The target is small ribosomal subunit protein bS6 from Parafilimonas.

Target sequence: MNNYELMVIFTPVLSDDEFKAVQKKYADFVTENEGSVVHSNPWGLKSLAYPIQKKTTGIYWVLEYSAPSSFNEKLKIQLLRDEQVLRHLVTALDKYAVEYNAKKRSGVPTGIEKVEG

Starting antibody Fv, numbered sequentially along each chain: VH: DVQLQESGPSLVKPSQTLSLTCSVTGDSITNKQWSWIRKFPGNRLEYMGYVSSEGNREYNPSLKSRISITRDTSKNQYYLDLNSVTTEDTATYYCANTKKGYWGQGTLVTVSA VL: DIVLTQSPATLSVTPGNSVSLSCRASQSVVFLLHWYQQKSHESPRLLIKYASERLSGIPSRFRGRGRGTRFRLSINSVETEDFGMYFCQQDWEDIPTFGGGTKLEIK

Folding the sequences together gives this model.
Amino acid sequence: MNNYELMVIFTPVLSDDEFKAVQKKYADFVTENEGSVVHSNPWGLKSLAYPIQKKTTGIYWVLEYSAPSSFNEKLKIQLLRDEQVLRHLVTALDKYAVEYNAKKRSGVPTGIEKVEG
Amino acid sequence: DVQLQESGPSLVKPSQTLSLTCSVTGDSITNKQWSWIRKFPGNRLEYMGYVSSEGNREYNPSLKSRISITRDTSKNQYYLDLNSVTTEDTATYYCANTKKGYWGQGTLVTVSA
Amino acid sequence: DIVLTQSPATLSVTPGNSVSLSCRASQSVVFLLHWYQQKSHESPRLLIKYASERLSGIPSRFRGRGRGTRFRLSINSVETEDFGMYFCQQDWEDIPTFGGGTKLEIK
């Protein structure tokens, strides 16, 4: 079991319900394949650094998950076949990145700690 | 290959508890979500509830006061308990993972005095 | 609960002909709709996920389409092995629901 982060950029024309549906589809795909979802972060509509398929914005979703190392090939195939997906990126996370992400979610500062006193 | 097999009584008296076991082979029950589904006479299907890979349980609201789904990870089995049955609970009961399309063969349970 | 209404209830067809089965949802399920086949004395068999995604080993004569509240399952050139019940299932809600089914029978 290894830790990963998936970032997906979806077509900006998705409705709110469509965005929820694609999140459910891919989160379920993780759990169907011996994985676990750690965190789902729907960033929403953002500007692109450059146009993709003539679009200047995209809907961003970030999913942190754990899964067997063989899973990502299956996930990549599903994402490449999906016409709603403009881009995706899967990044392996080491234990320090996992710890950093967990602290970020809990509100613990990751830079300068606040001195109480 | 993942295989599911239901076991338990085929006849239950009204007001008693229907108890069924699903034995899973070919995968650990902690790796997937597992459900119970029943098919009434007349071909109506009802999703009863599930136990998640983490052990969380969610039930059909129509059954919520009577249903319990539990598991034993050491035996690789999960269970259905349906309390206070009536003749309306007569159905074929399936254990399943509907997301992968895995189904047991089903077991007919008749509720009769 | 999301109610799935399947039509027709019974569809009689001569092998070799093509059919289309309808499933209508009481509210949008987007594309979170799946199709099952169940033959007499057998367990349900998952055919299509997410409205249009055929599972491995399912013949290409089975095709799903639809989005929102209206979905169809098409079977091109029905074979004798295709007769049986067909159910749609929504997966939008945490606890899924099934349609009432369409019986496909020989004419």

Every structure and binding effect described here is computed, not measured.

## Mutant 1

VL Leu32 packs against the target's helix at Ala21 and Lys24, and VL Glu53 forms a salt bridge with target Lys25. What does Leu32Gln/Glu53Asp do?

Prediction: The mutant ranks worse than the parent sequence. Asp53 keeps the salt bridge, but Gln32 leaves Ala21, and VL Asp91 loses its bridge to Lys24. Polar glutamine may be a poor partner for alanine's methyl group.

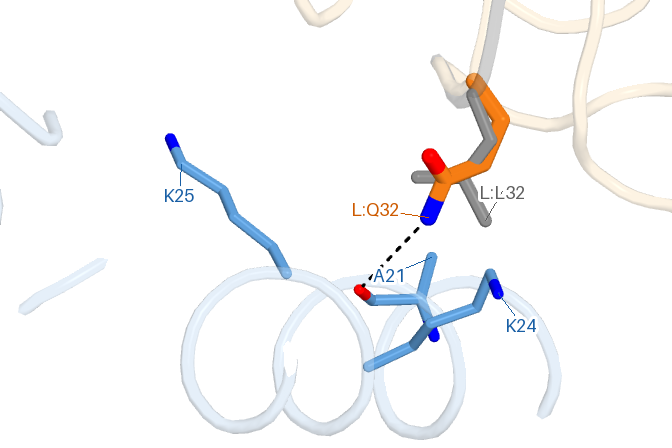
VL Leu32Gln near target Ala21, Lys24 and Lys25, with the old side chain gray, the new one orange and target residues blue. These views use one predicted model apiece and draw its polar contacts as dashes; a bond that most other predictions lack is treated as absent in the text.

## Mutant 2

In CDR-L1, VL Phe31 lies against target Ala21, Val22 and Lys25, next to VL Leu32. How does swapping them, Phe31Leu/Leu32Phe, affect the interface?

Prediction: It deteriorates sharply, and no reliable binding pose emerges. Overall hydrophobicity is unchanged, so shape probably matters here.

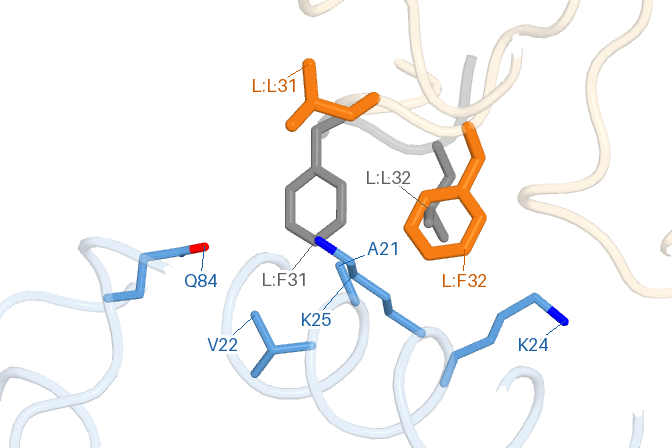
VL Phe31Leu/Leu32Phe with target Ala21, Val22, Lys24, Lys25 and Gln84.

## Mutant 3

VH Asn31 touches target Glu34, while VL Tyr50, in CDR-L2, rests on target Lys25. What follows from VH Asn31Asp/VL Tyr50Ile?

Prediction: The mutant scores far below the parent sequence and cannot be placed with confidence. Asp31 could repel Glu34, and isoleucine lacks a flat ring to lay along the lysine.

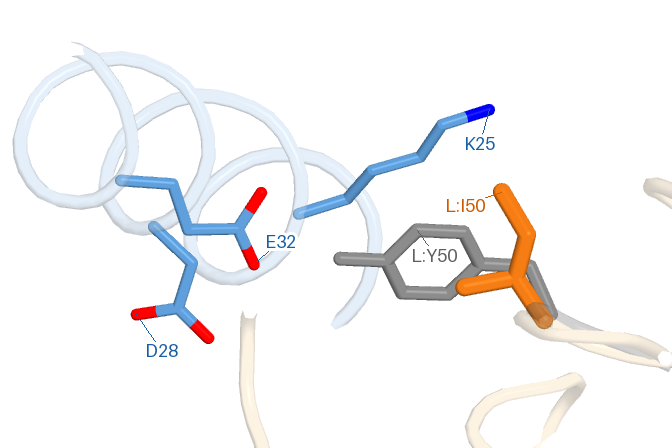
VL Tyr50Ile, overlaid on the parent pose, with target Lys25, Asp28 and Glu32.

## Mutant 4

VH Lys32 only grazes target Glu32 and Glu34. VL Asp91 pairs with target Lys24 but also lies near the like-charged Asp28. How does VH Lys32Asn/VL Asp91Tyr compare?

Prediction: It ranks about level, and the parent sequence stays. Asn32 makes no lasting contact, and Tyr91 packs against Lys24. New packing and relief from repulsion may offset the lost salt bridge.

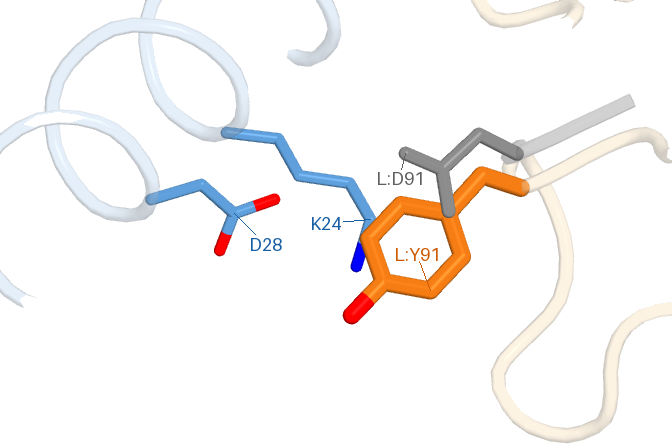
VL Asp91Tyr with target Lys24 and Asp28.

## Mutant 5

VH Lys100, in CDR-H3, leans on target Glu32, and VL Tyr50 on target Lys25. What is the effect of VH Lys100Arg/VL Tyr50Lys?

Prediction: The pair is predicted to weaken binding greatly, leaving the pose uncertain. Arginine preserves the charge at 100, so suspicion falls more on Lys50, which replaces a ring with a positive charge beside Lys25.

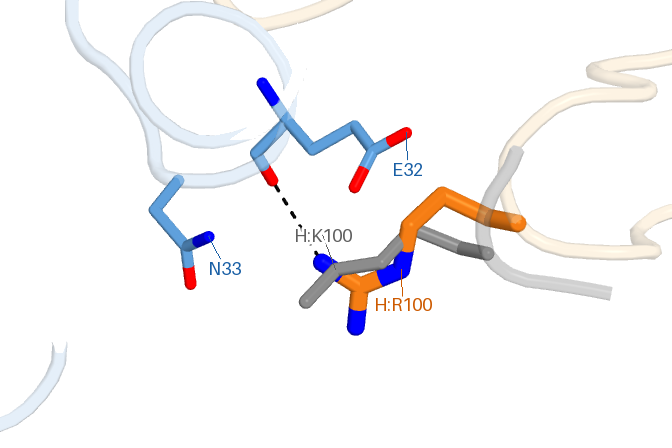
VH Lys100Arg with target Glu32 and Asn33.

## Mutant 6

In CDR-H2, VH Ser53 has no consistent target contact, and VH Glu54 just brushes the target's strand at Ser36. Where does Ser53Asn/Glu54Asn rank?

Prediction: It ranks better and becomes the parent sequence. Asn53 hydrogen-bonds to the backbone of target Gly35, in the loop after the helix, while Asn54 has no stable contact. The amide's longer reach may help, as may removing a negative charge near an acidic region.

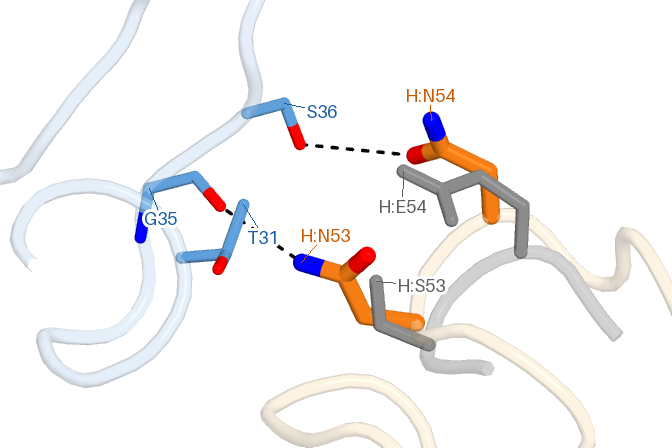
VH Ser53Asn/Glu54Asn with target Thr31, Gly35 and Ser36.

## Mutant 7

VH Lys99 touches target Glu32 and forms a salt bridge with Asp28, but sits near Lys24. VL Asp91 mirrors it, bridging to Lys24 while near Asp28. What happens with VH Lys99Gln/VL Asp91Ser?

Prediction: The modelled interface improves, and both mutations join the parent sequence. Gln99 hydrogen-bonds to target Thr31 and still touches Glu32, while Ser91 hardly reaches Lys24. VH Asn53 gains packing and a backbone hydrogen bond at Thr31, and VH Lys100 gains a salt bridge to Glu32. With opposite target charges so close together, neutral residues may do better because they escape the repulsion that accompanied each bridge.

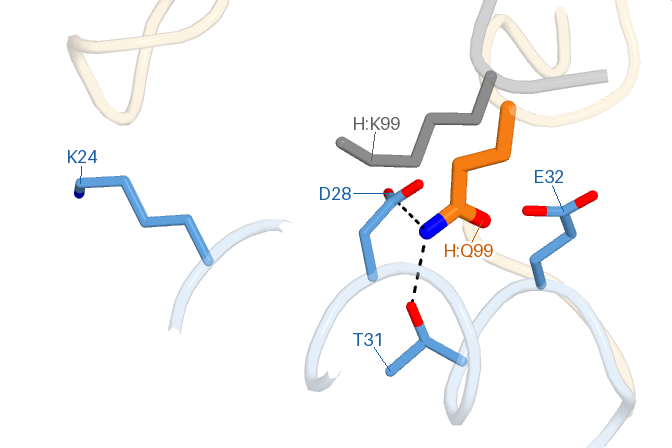
VH Lys99Gln with target Lys24, Asp28, Thr31 and Glu32.

## Mutant 8

VH Gln99 contacts target Thr31 and Glu32. VL Trp92, in CDR-L3, covers target Asp17, Lys20, Ala21 and Lys24, and its backbone hydrogen-bonds to Lys24. How does VH Gln99Arg/VL Trp92Glu fare?

Prediction: It scores far below the parent sequence. Arg99 bridges to Asp28 but brings back the repulsion from Lys24, and VH Lys100 loses its bridge to Glu32. Glu92 scarcely meets Lys24, so losing tryptophan's broad surface is probably costly.

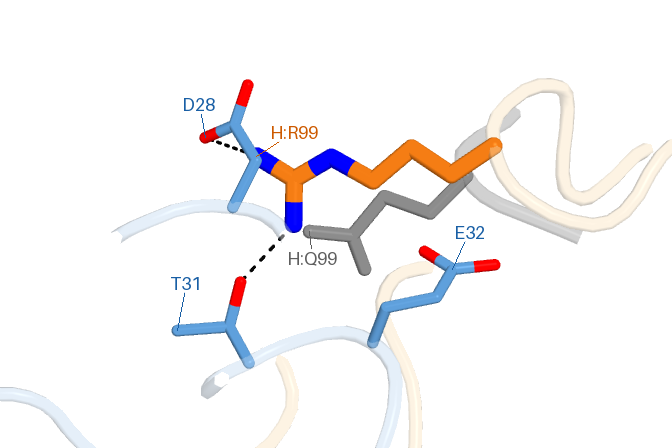
VH Gln99Arg with target Asp28, Thr31 and Glu32.

## Mutant 9

VL Leu32 and Tyr50 pack against target Lys24 and Lys25 respectively, with Leu32 also on Ala21. What do two acids, Leu32Glu/Tyr50Asp, do here?

Prediction: They are expected to weaken binding severely, and the model finds no convincing pose. A lysine has a long hydrocarbon stem, and covering it may matter more than matching the charge at its tip.

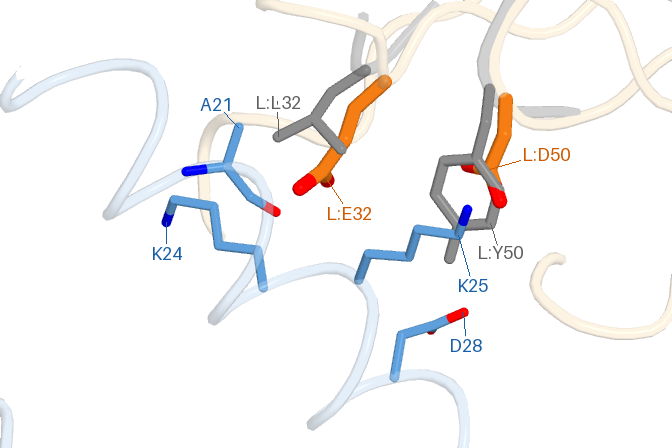
VL Leu32Glu/Tyr50Asp, overlaid on the parent pose, with target Ala21, Lys24, Lys25 and Asp28.

## Mutant 10

The same two VL residues, over target Ala21, Lys24 and Lys25, can also take nonpolar replacements. How does Leu32Met/Tyr50Leu score?

Prediction: It falls far below the parent sequence. Both new residues keep the old contacts, and Met32 adds Lys25. However, VL Trp92 loses its hold on Lys24, and the bridge from VH Lys100 to target Glu32 disappears. The changed shapes may unsettle neighbouring contacts.

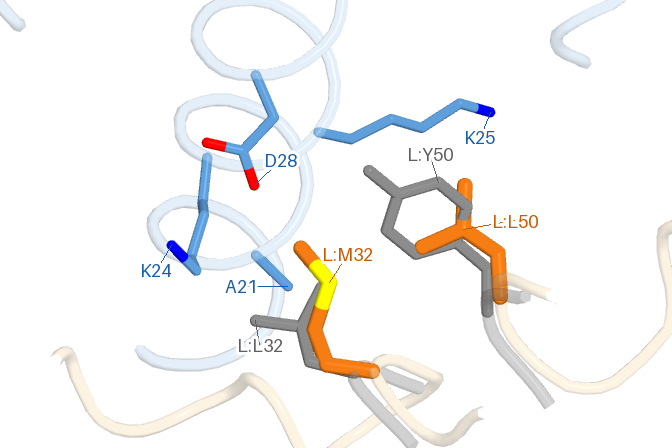
VL Leu32Met/Tyr50Leu with target Ala21, Lys24, Lys25 and Asp28.

## Mutant 11

VH Asn31 rests on target Glu34, and VH Gln99 hydrogen-bonds to target Thr31. What comes of Asn31Arg/Gln99Asn?

Prediction: The modelled interface deteriorates. Arg31 gains a salt bridge to Glu34, but Asn99, one carbon shorter, seems unable to reach Thr31. VH Asn53 also loses Thr31, and VH Lys100 its bridge to Glu32. One new ion pair apparently cannot replace this network.

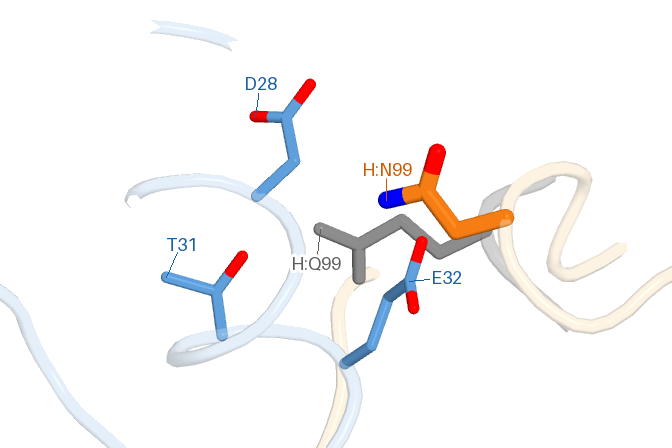
VH Gln99Asn with target Asp28, Thr31 and Glu32.

## Mutant 12

VH Lys100 pairs with target Glu32, while VL Val30 nestles against target Asp17, Glu18 and Ala21. What does VH Lys100Leu/VL Val30Phe bring?

Prediction: The mutant ranks much worse, with no dependable pose. Leucine cannot form the salt bridge, and phenylalanine may crowd the helix. Either could account for the drop.

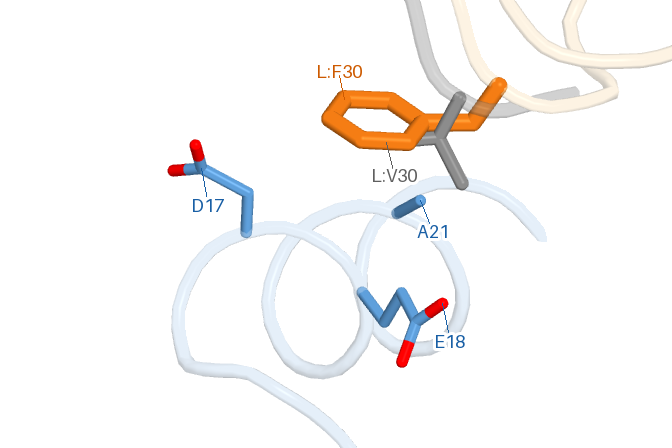
VL Val30Phe with target Asp17, Glu18 and Ala21.

## Mutant 13

VH Lys100 and VL Tyr50 meet the target's helix at Glu32 and Lys25 respectively. How does the model treat VH Lys100Pro/VL Tyr50Glu?

Prediction: It scores the mutant far lower and settles on no clear pose. Proline removes a charge and may bend CDR-H3, while glutamate gives up the ring against Lys25.

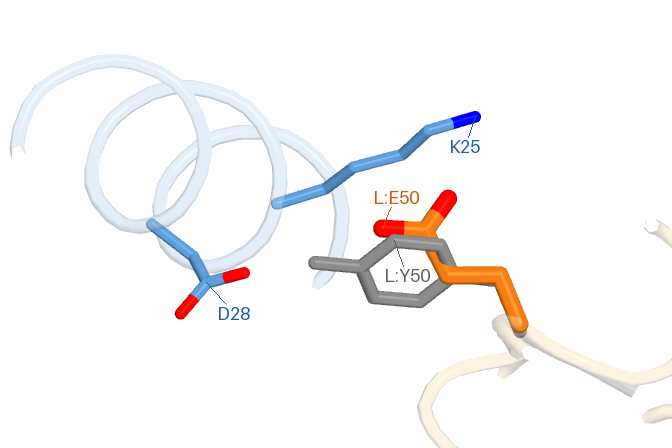
VL Tyr50Glu, overlaid on the parent pose, with target Lys25 and Asp28.

## Mutant 14

VH Asn54 only skims target Ser36 and Val37, and VL Tyr50 lies along target Lys25. What about VH Asn54Asp/VL Tyr50Glu?

Prediction: Computed binding is much weaker, and the pose is again unresolved. Because position 54 makes so little contact, Tyr50Glu is the likelier cause. Besides lacking the ring, glutamate may be repelled by target Asp28.

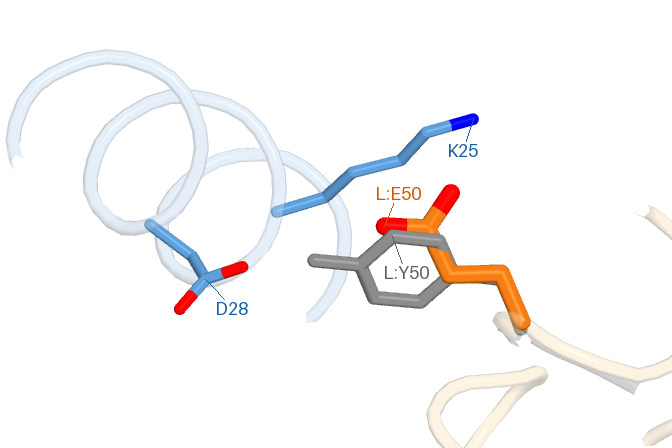
VL Tyr50Glu, superposed on the parent pose, beside target Lys25 and Asp28.

## Mutant 15

VL Val30 and Trp92 share target Asp17 and Ala21, with Trp92 extending to Lys20 and Lys24. Where does Val30Tyr/Trp92Arg land?

Prediction: It ranks far worse and yields no trustworthy pose. Tyrosine may be too bulky for valine's place, and arginine would put a positive charge near two target lysines.

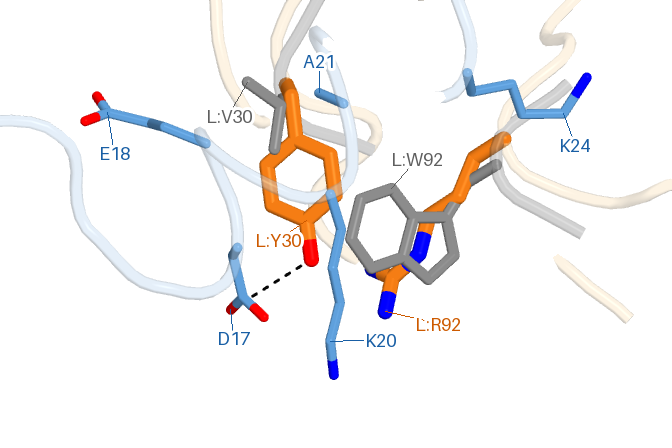
VL Val30Tyr/Trp92Arg with target Asp17, Glu18, Lys20, Ala21 and Lys24.

## Mutant 16

VH Asn53 hydrogen-bonds to the target backbone at Thr31 and Gly35, and VH Gln99 contacts Thr31 and Glu32. What happens when Asn53Ser/Gln99Lys restores the starting residues?

Prediction: The reversal is predicted to weaken binding. Ser53 bonds to target Ser36 instead. Lys99 keeps Thr31 and regains the Asp28 salt bridge, but VH Lys100 loses its bridge to Glu32, and VL Trp92 its packing on Lys24. This suggests that at least one of the two amides is useful.

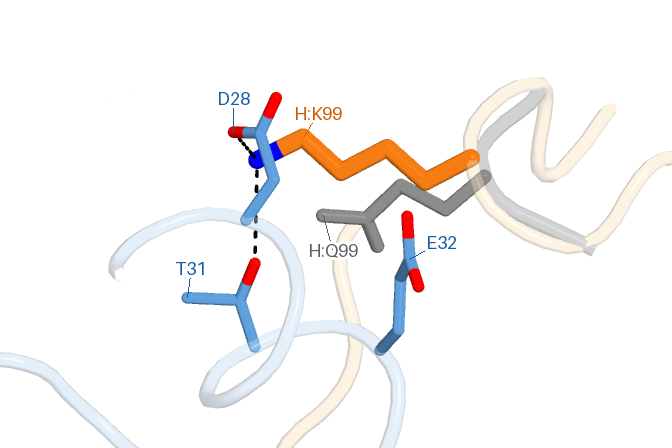
VH Gln99Lys with target Asp28, Thr31 and Glu32.

## Mutant 17

VL Val30 touches target Asp17, Glu18 and Ala21, and VL Ser91 is at the fringe of target Lys24. What does adding one carbon to each, Val30Leu/Ser91Thr, do?

Prediction: The modelled interface deteriorates greatly. Both positions keep their contacts, although VL Trp92 stops packing on Lys24. The extra bulk may nudge the tryptophan, but the contacts do not explain so large a drop.

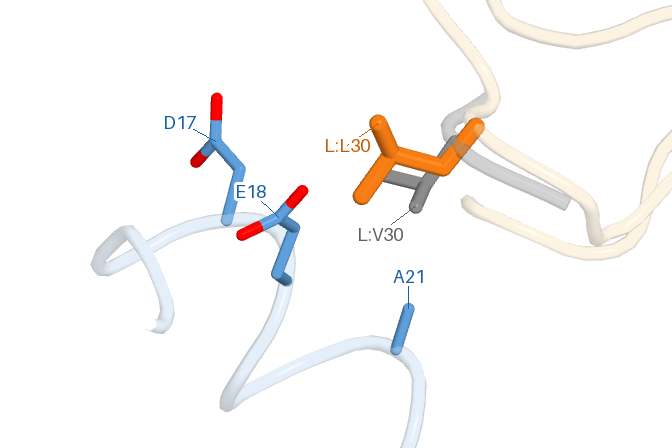
VL Val30Leu with target Asp17, Glu18 and Ala21.

## The overall best

The best design is mutant 7, which carries VH Ser53Asn/Glu54Asn/Lys99Gln and VL Asp91Ser. It ranks far better than the starting antibody, and its interface is predicted with confidence.

Final sequence: VH: DVQLQESGPSLVKPSQTLSLTCSVTGDSITNKQWSWIRKFPGNRLEYMGYVSNNGNREYNPSLKSRISITRDTSKNQYYLDLNSVTTEDTATYYCANTQKGYWGQGTLVTVSA VL: DIVLTQSPATLSVTPGNSVSLSCRASQSVVFLLHWYQQKSHESPRLLIKYASERLSGIPSRFRGRGRGTRFRLSINSVETEDFGMYFCQQSWEDIPTFGGGTKLEIK

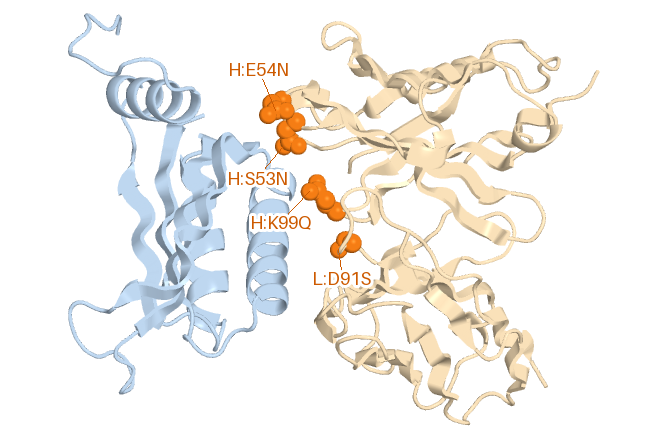
The final complex, with the target pale blue, the antibody pale orange and side chains that differ from the start as orange spheres.

## What this target wants

Because mutations came in pairs, the preferences at single positions are inferences.

Along the target's helix from Asp17 to Lys25, the predictions favor closely fitted nonpolar and aromatic side chains: compact Val30, Phe31, Leu32, Tyr50 and broad Trp92, all in VL. Every mutant that altered one of these ranked worse. Salt bridges flank this patch, from VL Lys49, Glu53 and Arg67 to target Glu32, Lys25 and Glu18 respectively.

At the helix end and the following loop, the predictions favor neutral hydrogen-bonding groups with enough reach: VH Asn53 for the backbone of target Thr31 and Gly35, and VH Gln99 for Thr31. They also favor keeping VH Lys100 opposite target Glu32, and a small, neutral serine at VL 91.

The modelled results argue against enlarging VL Val30, replacing the rings of VL Tyr50 or Trp92, and placing charges beside the target's Lys24 and Asp28, where attraction to one can bring repulsion from the other.